# Substitutions in an antibody Fv against a RelE/ParE family toxin

An arginine stands between a proline and a glycine at the start of a helix in the target, a type II toxin-antitoxin system RelE/ParE family toxin from the Terrabacteria group. The binder was an antibody Fv. All structures and binding outcomes described here were computed, not measured.

Target sequence: MIVPKSVARDLKKLPRGDIARLFGTLESLASDPRPPGCVKLKTKDLGEYRVRVGSYRILYDIDDGELAVAIIAVKRRAEDTYKK

Starting Fv: VH: QVQLVQSGAEVKKPGSSVKVSCKASGGSLSLTIISWVRQAPGQGLEWMGWIIPLVDDTNYAQKFQGRVIITADESSNTAYMELNSLKSEDTAVYYCAKDANGHSTSPSDSLSPEADIWGQGTMVTVSS VL: DIVLTQTPLSLPVSLGDQASISCRSSQSVVDSDGDSLLHWYLQKPGQSPKLLIYKASNRYSGVPDRFSGSGSGTDFTLKISRVEAEDLGVYFCSQDDKSDRVTFGAGTKLELK

Structure prediction before any mutation:
Amino acid sequence: MIVPKSVARDLKKLPRGDIARLFGTLESLASDPRPPGCVKLKTKDLGEYRVRVGSYRILYDIDDGELAVAIIAVKRRAEDTYKK
Amino acid sequence: QVQLVQSGAEVKKPGSSVKVSCKASGGSLSLTIISWVRQAPGQGLEWMGWIIPLVDDTNYAQKFQGRVIITADESSNTAYMELNSLKSEDTAVYYCAKDANGHSTSPSDSLSPEADIWGQGTMVTVSS
Amino acid sequence: DIVLTQTPLSLPVSLGDQASISCRSSQSVVDSDGDSLLHWYLQKPGQSPKLLIYKASNRYSGVPDRFSGSGSGTDFTLKISRVEAEDLGVYFCSQDDKSDRVTFGAGTKLELK
Repeated sequence: MIVPKSVARDLKKLPRGDIARLFGTLESLASDPRPPGCVKLKTKDLGEYRVRVGSYRILYDIDDGELAVAIIAVKRRAEDTYKK
Repeated sequence: QVQLVQSGAEVKKPGSSVKVSCKASGGSLSLTIISWVRQAPGQGLEWMGWIIPLVDDTNYAQKFQGRVIITADESSNTAYMELNSLKSEDTAVYYCAKDANGHSTSPSDSLSPEADIWGQGTMVTVSS
Repeated sequence: DIVLTQTPLSLPVSLGDQASISCRSSQSVVDSDGDSLLHWYLQKPGQSPKLLIYKASNRYSGVPDRFSGSGSGTDFTLKISRVEAEDLGVYFCSQDDKSDRVTFGAGTKLELK
């Protein structure tokens, strides 16, 4: 699994409990890169796949040839978290 | 999948320091949040602090602030807890443990399996 | 720090009894997703603690269904419907605030009468 420095920097800004949940999912993706809840995205600029973790989404690519997962971004879910 | 193996038991004199190691195997320490928890004989569990190696962040329980240093060496895949100025009250079994918060209960979550992983414990005895 | 108060501290039982253990937190332990970050562990003599219930009510893998957790916010309960000999030991609740520090309750010793 590959986690770029930019992604690590973004993770550092999050609460520890949220980081723990994201890490749990990242470990799962390393073992099973296409879990039941993953979504293949049409827009290649956002990565090939997405999984949801609480208020967050993990965007990633799969390299089946090298058996590797590359994390592209971790993003907070949109307005649903802030709708009031 | 990840296993945590701790260094062996130690006997220390009051005023000295101890450094306990916690080696991760079967996975990367970088994707792990490590807590250190101790238990004096016949007593309850006492959280000492945590480290997030990937982002180089730590937090310590107020009781241990100034005496405890938690570090990680990603090249050796090992976390460390150092406790300074030892007293007889510091006699305890010291555990490293993976954080339990990774399990998801939300229907909006895709997948979040997390194993409950504790090191085997390290007995530290402080006696004159 | 959040204080967790467990009651009782000692719970004598006969095998086959129902057991109930309380954990009360000094502050809400609910995260932004609505999960209560309150966990239950069992520690048997000479062993590391073992996770039983995570996030108030979810049984960890391999935990028998005679164990159940309930509650939210500040008041939490662990129940054992029929105590077996393997259930004896010390039960701890813990809170694991995603933005702060971890604390444990003092423990409840489940023991034979």

Binder residues are labeled VH or VL and numbered sequentially along each chain, without an antibody numbering scheme. Each candidate was built on, and compared with, the best design so far, called the baseline. The first baseline was the starting Fv, which had no reliable predicted placement on the target.

## 1. VH I33L

The VH I33L variant was predicted to bind the target less tightly than the baseline. Leucine kept the size and hydrophobicity of this CDR-H1 side chain but moved its branch point. Neither design docked reliably, so contacts could not explain the difference.

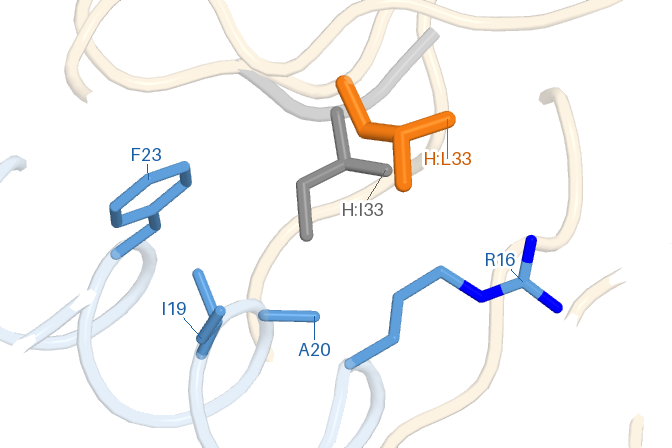
VH I33L with target R16, I19, A20 and F23, showing the old side chain in gray, the new in orange and the target in blue. Dashes in these pictures mark polar contacts in a single prediction; a bond that most other predictions lack is treated as absent in the text.

## 2. VH I33Y

In CDR-H1, VH I33Y weakened predicted binding. Tyrosine brought a bulky ring and a hydroxyl to an aliphatic position, and the placement stayed uncertain. Isoleucine was retained.

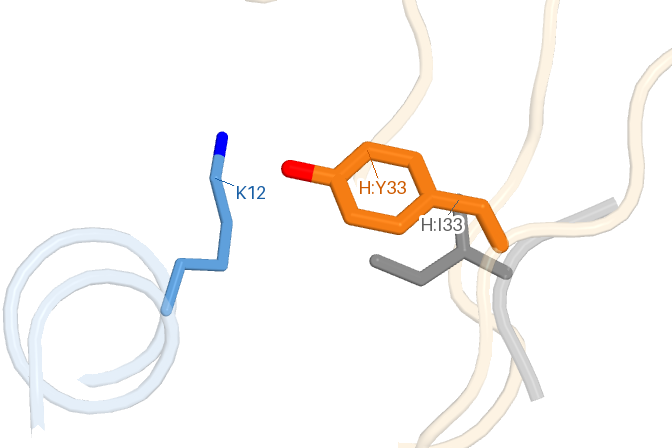
VH I33Y with target K12, the old binder overlaid on the new pose.

## 3. VH T32P

When VH T32P was modeled, the complex was destabilized. Proline restricts the backbone and removes an amide hydrogen, which may have suited CDR-H1 poorly, but there were no dependable contacts to check this against.

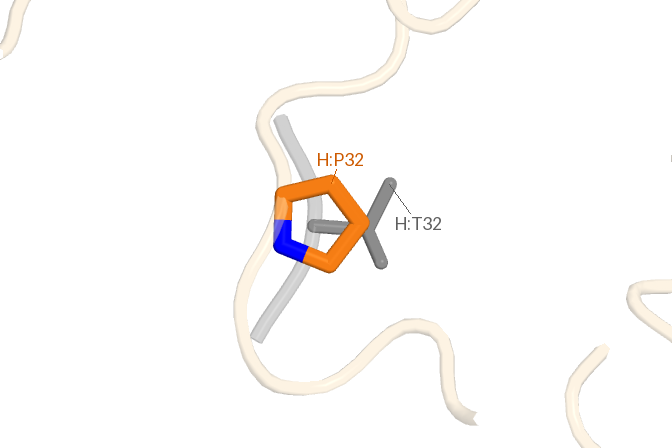
VH T32P, the old binder overlaid on the new pose, with no target residue within drawing range.

## 4. VH L31R

The complex with VH L31R was predicted to be weaker than the baseline's. A long, positively charged side chain replaced a hydrophobic one in CDR-H1, and the Fv still found no convincing position.

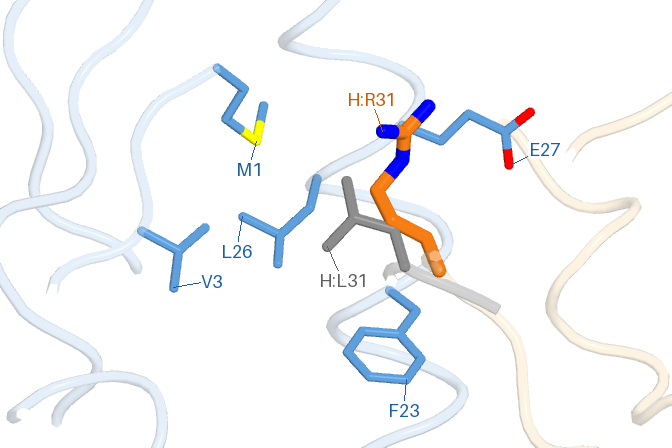
VH L31R with target M1, V3, F23, L26 and E27.

## 5. VH T32F

The CDR-H1 substitution VH T32F lowered predicted affinity. Like proline, phenylalanine removed the threonine hydroxyl, this time adding a large nonpolar ring. The docking remained too uncertain to say which change mattered.

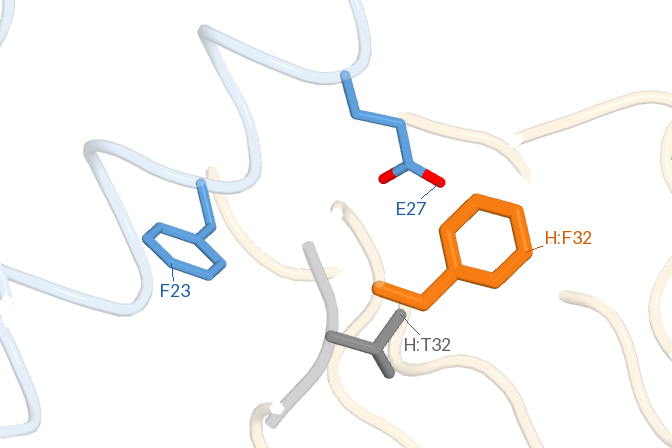
VH T32F with target F23 and E27.

## 6. VH S110T + VL D97W

Modeling VH S110T + VL D97W gave a less stable complex. One substitution added a methyl group in CDR-H3, while the other exchanged a CDR-L3 carboxylate for an indole. No trustworthy interface emerged, and their effects could not be separated.

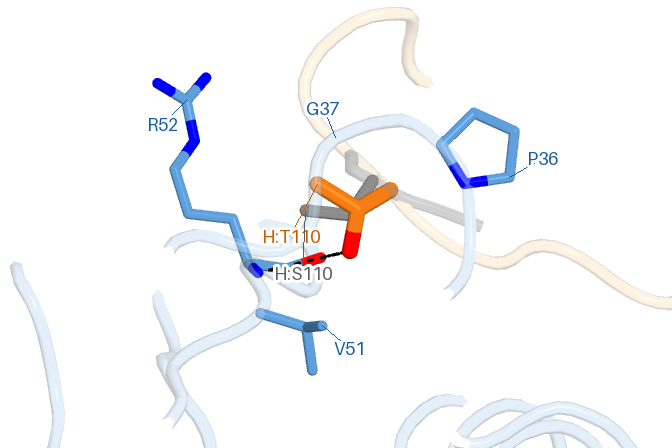
VH S110T with target P36, G37, V51 and R52.

## 7. VH I52F + VL K98Y

The VH I52F + VL K98Y candidate was expected to bind less tightly than the baseline. It put aromatic rings into CDR-H2 and CDR-L3 and removed a positive charge, without settling the Fv on the target.

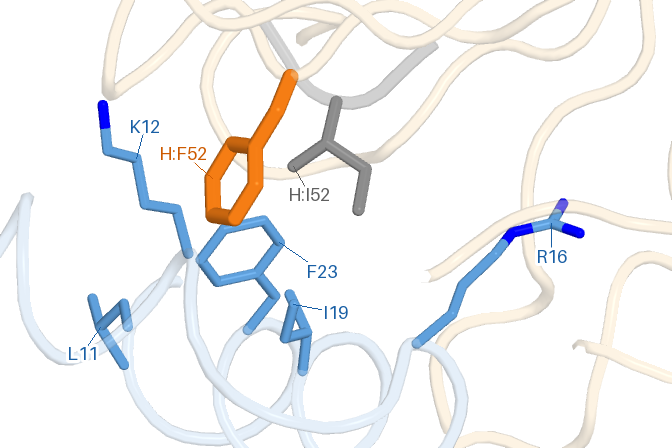
VH I52F with target L11, K12, R16, I19 and F23.

## 8. VH I33V + VH S112G

Spanning CDR-H1 and CDR-H3, VH I33V + VH S112G weakened computed binding. Both substitutions trimmed a side chain, and the glycine also freed the backbone. The placement was still unresolved, leaving no structural explanation.

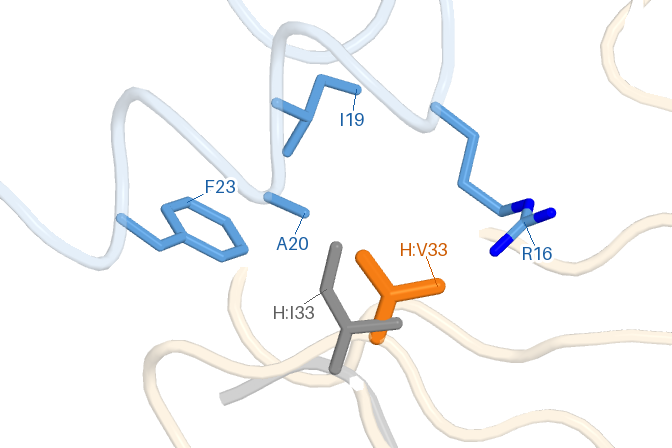
VH I33V, from the paired candidate, with target R16, I19, A20 and F23.

## 9. VH I33V

When VH I33V was modeled alone, the complex was destabilized, again without reliable docking. Shortening this side chain was therefore unfavorable even without the glycine. Isoleucine had now outperformed leucine, tyrosine and valine, tentatively suggesting that both its size and its shape mattered. The starting Fv remained the baseline.

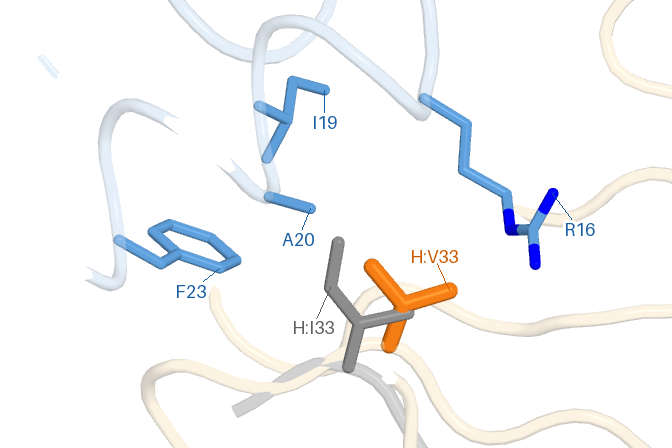
VH I33V with target R16, I19, A20 and F23.

## 10. VH A115V + VL V102T

The VH A115V + VL V102T variant was predicted to bind more tightly than the baseline, and the Fv now took up a defined position. VL T102, in CDR-L3, hydrogen-bonded to target R16, whereas VH V115, in CDR-H3, made no consistent target contact.

Threonine is shaped like valine but has a hydroxyl that can accept a hydrogen bond from arginine. That was a plausible source of the gain, though an indirect effect of VH V115 could not be excluded. Both were carried forward.

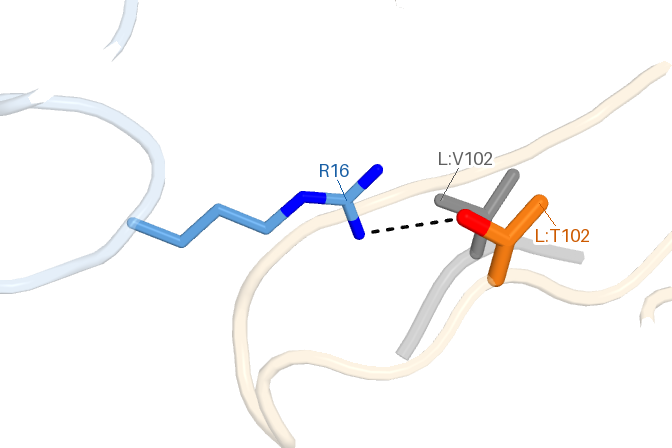
VL V102T with target R16.

## 11. VH L54Q + VH S108R

In CDR-H2 and CDR-H3, VH L54Q + VH S108R weakened predicted binding. In the baseline, VH L54 lay against target V3 and F23, and VH S108 against target R52. With the substitutions, the defined placement was lost. A polar amide on a hydrophobic patch and an arginine beside another arginine were both plausible liabilities, and the pair was dropped.

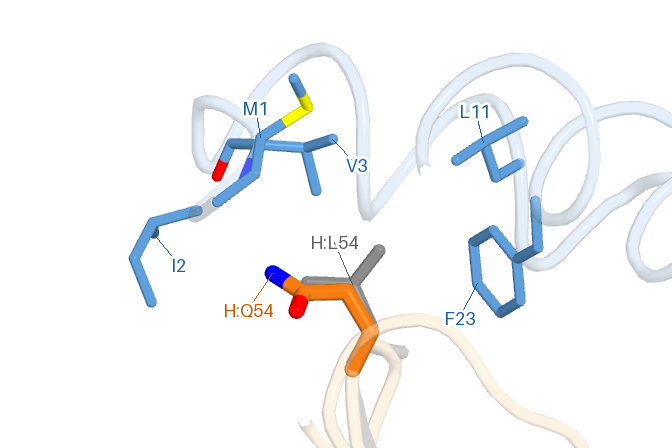
VH L54Q with target M1, I2, V3, L11 and F23.

## 12. VH V55L

When VH V55L was modeled, the complex was stabilized. The CDR-H2 valine had rested on target A8, L11 and K12. Leucine kept these contacts, reached target I19 and F23, and made a backbone hydrogen bond to target K12.

The longer side chain probably filled this largely hydrophobic surface more completely. The gain came despite the loss of a salt bridge between VL D35 and target R21, and the candidate became the baseline.

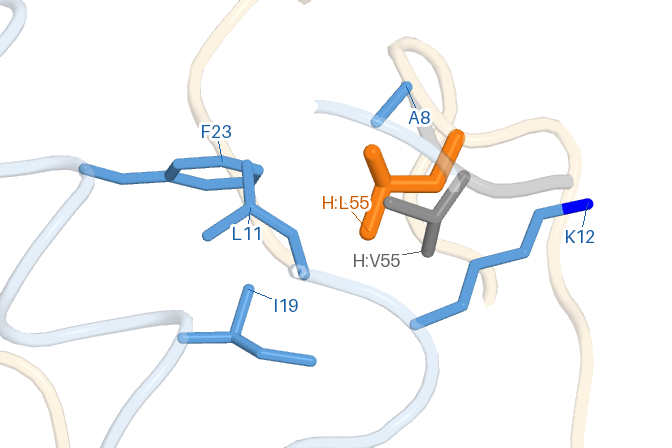
VH V55L with target A8, L11, K12, I19 and F23.

## 13. VH L31Y

The complex with VH L31Y was predicted to be less tight than the baseline's. Leucine had nestled against target F23, L26 and E27. Tyrosine kept L26 and E27 but exchanged F23 for M1, while VH H103 gained contact with target T25.

The new contacts apparently did not make up for leaving F23. Together with the earlier arginine result, this suggested a preference for a compact hydrophobic side chain, and leucine stayed.

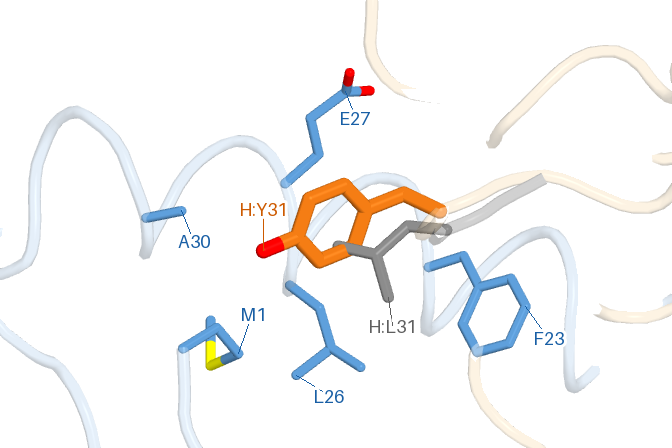
VH L31Y with target M1, F23, L26, E27 and A30.

## 14. VH S35D + VH L55E

The acidic pair VH S35D + VH L55E greatly weakened predicted binding, and the Fv no longer docked reliably. Previously, VH S35 had only grazed target R16, while VH L55 covered target A8, L11, K12, I19 and F23.

Carboxylates near an arginine and a lysine might look attractive, but burying a charge is costly unless it is well paired. Glutamate on that mostly nonpolar surface was a likely problem, although the aspartate may have contributed. Neither was kept.

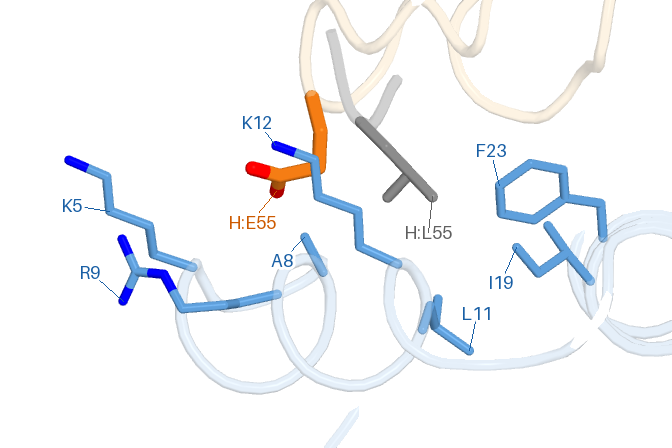
VH L55E with target K5, A8, R9, L11, K12, I19 and F23.

## 15. VH T32Y + VH D57Q

Modeling VH T32Y + VH D57Q destabilized the complex. VH T32 had brushed target F23, and tyrosine added only a glancing contact with target E27. VH position 57, in CDR-H2, stayed at the fringe of target K12. Losing a negative charge near that lysine may have hurt, but the contacts changed too little to explain the result. The baseline stood.

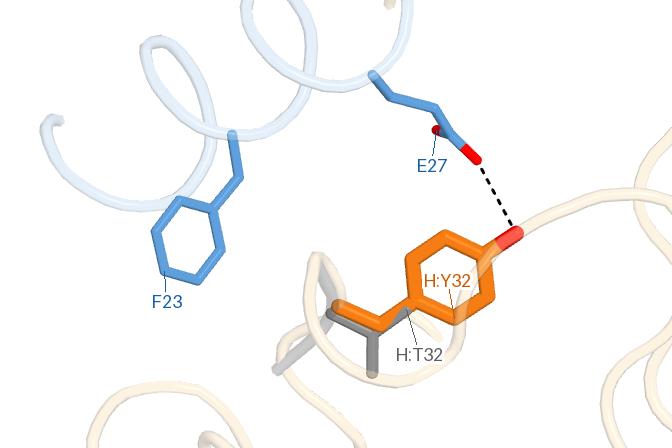
VH T32Y with target F23 and E27.

## 16. VH L111G + VH P113G

The VH L111G + VH P113G variant was predicted to bind more tightly than the baseline. Neither original CDR-H3 residue had consistently touched the target. Now the pose shifted, VH G111 lightly contacted target G17 and R21, and VH G113 brushed target R16. Elsewhere, VH S35 gained a hydrogen bond to R16.

Removing bulk and the proline's constraint probably let the loop settle differently around the start of the helix. Both glycines were carried forward, their separate contributions unknown.

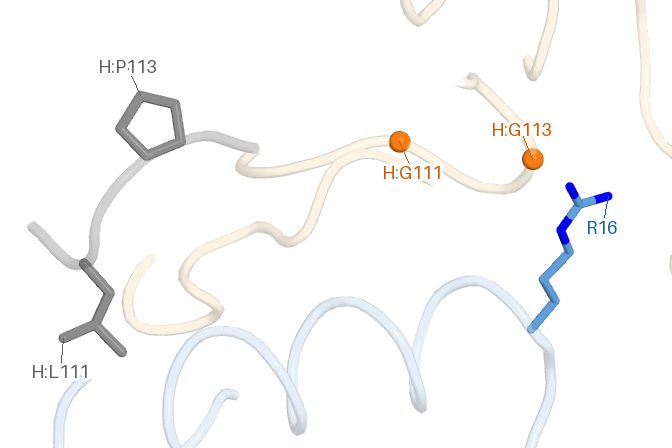
VH L111G + VH P113G with target R16, the old binder overlaid on the new pose.

## 17. VH T32Q + VH S112G

In CDR-H1 and CDR-H3, VH T32Q + VH S112G strengthened predicted binding. Where threonine had skimmed target F23, glutamine hydrogen-bonded to target E27. VH position 112 kept its light contact with target G17, and VL K55 no longer sat close to the like-charged target R21.

Glutamine's flexible amide could plausibly reach the carboxylate in a way that threonine, proline and the aromatic residues could not. The glycine may also have helped, since its earlier appearance was with VH I33V in a different background. The pair entered the baseline.

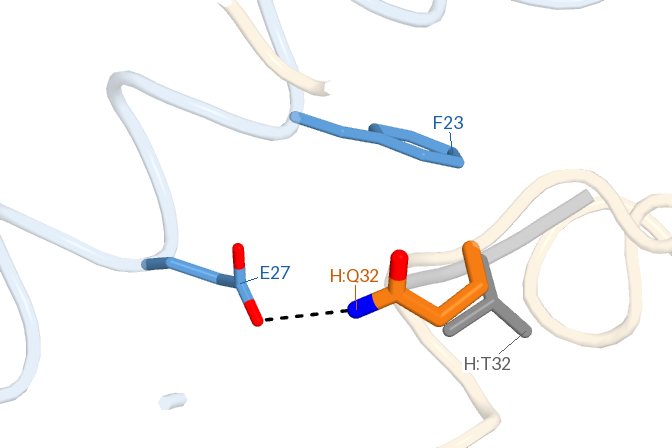
VH T32Q with target F23 and E27.

## 18. VH G113E

When VH G113E was modeled, the complex was strongly destabilized. In the baseline, the backbone of VH G113 hydrogen-bonded to target R16. Glutamate made no consistent target contact, the pose shifted, and VL K55 again approached target R21.

A nearby arginine was thus no guarantee of a salt bridge. The position probably needed glycine's small size or backbone freedom, which neither glutamate nor the original proline offered. Glycine was retained.

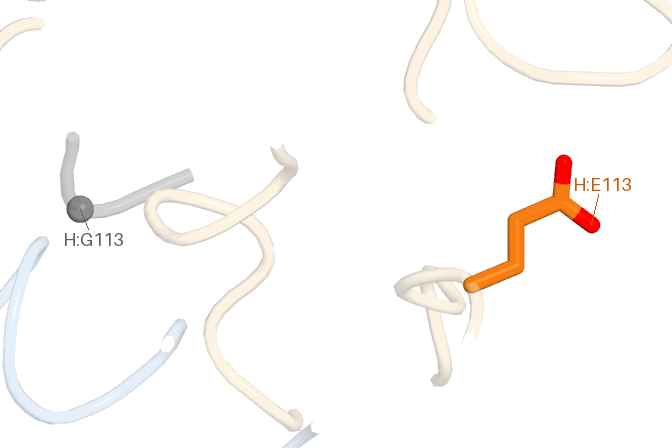
VH G113E, the old binder overlaid on the new pose, with no target residue within drawing range.

## What the predictions favored

The best design was candidate 17, carrying VH T32Q + V55L + L111G + S112G + P113G + A115V and VL V102T. It had a confidently modeled interface and was predicted to bind far better than the starting Fv.

Final Fv: VH: QVQLVQSGAEVKKPGSSVKVSCKASGGSLSLQIISWVRQAPGQGLEWMGWIIPLLDDTNYAQKFQGRVIITADESSNTAYMELNSLKSEDTAVYYCAKDANGHSTSPSDSGGGEVDIWGQGTMVTVSS VL: DIVLTQTPLSLPVSLGDQASISCRSSQSVVDSDGDSLLHWYLQKPGQSPKLLIYKASNRYSGVPDRFSGSGSGTDFTLKISRVEAEDLGVYFCSQDDKSDRTTFGAGTKLELK

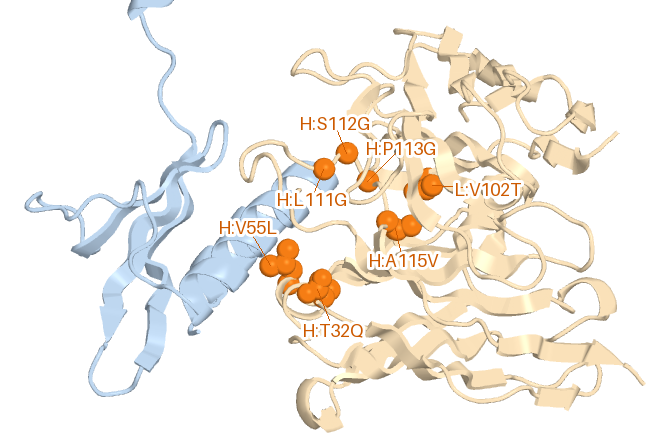
The final complex, with the target in pale blue, the binder in pale orange and side chains that differ from the start as orange spheres.

The predictions favored surrounding target R16 with partners from both chains. VH D99 and VL D96 supplied salt bridges, while VH S35, VL T102 and the VH G113 backbone supplied hydrogen bonds. VH W50 lay against the arginine, and VL D100 hydrogen-bonded to its backbone.

The surface around target I19 and F23 favored aliphatic side chains, supplied by VH L31, I33, I52, L54 and L55, with leucine preferred to valine at VH 55. At its edge, target E27 accepted hydrogen bonds from the amides of VH Q32 and N101. VL D33 remained near target D18, a possible repulsion that went untested.

The models argued against aromatic replacements in CDR-H1 and against polar or charged groups on the hydrophobic patch, though some of that evidence came from paired substitutions or uncertain placements. They favored keeping CDR-H3 compact and flexible beside target R16, with glycine rather than an added acid at VH 113.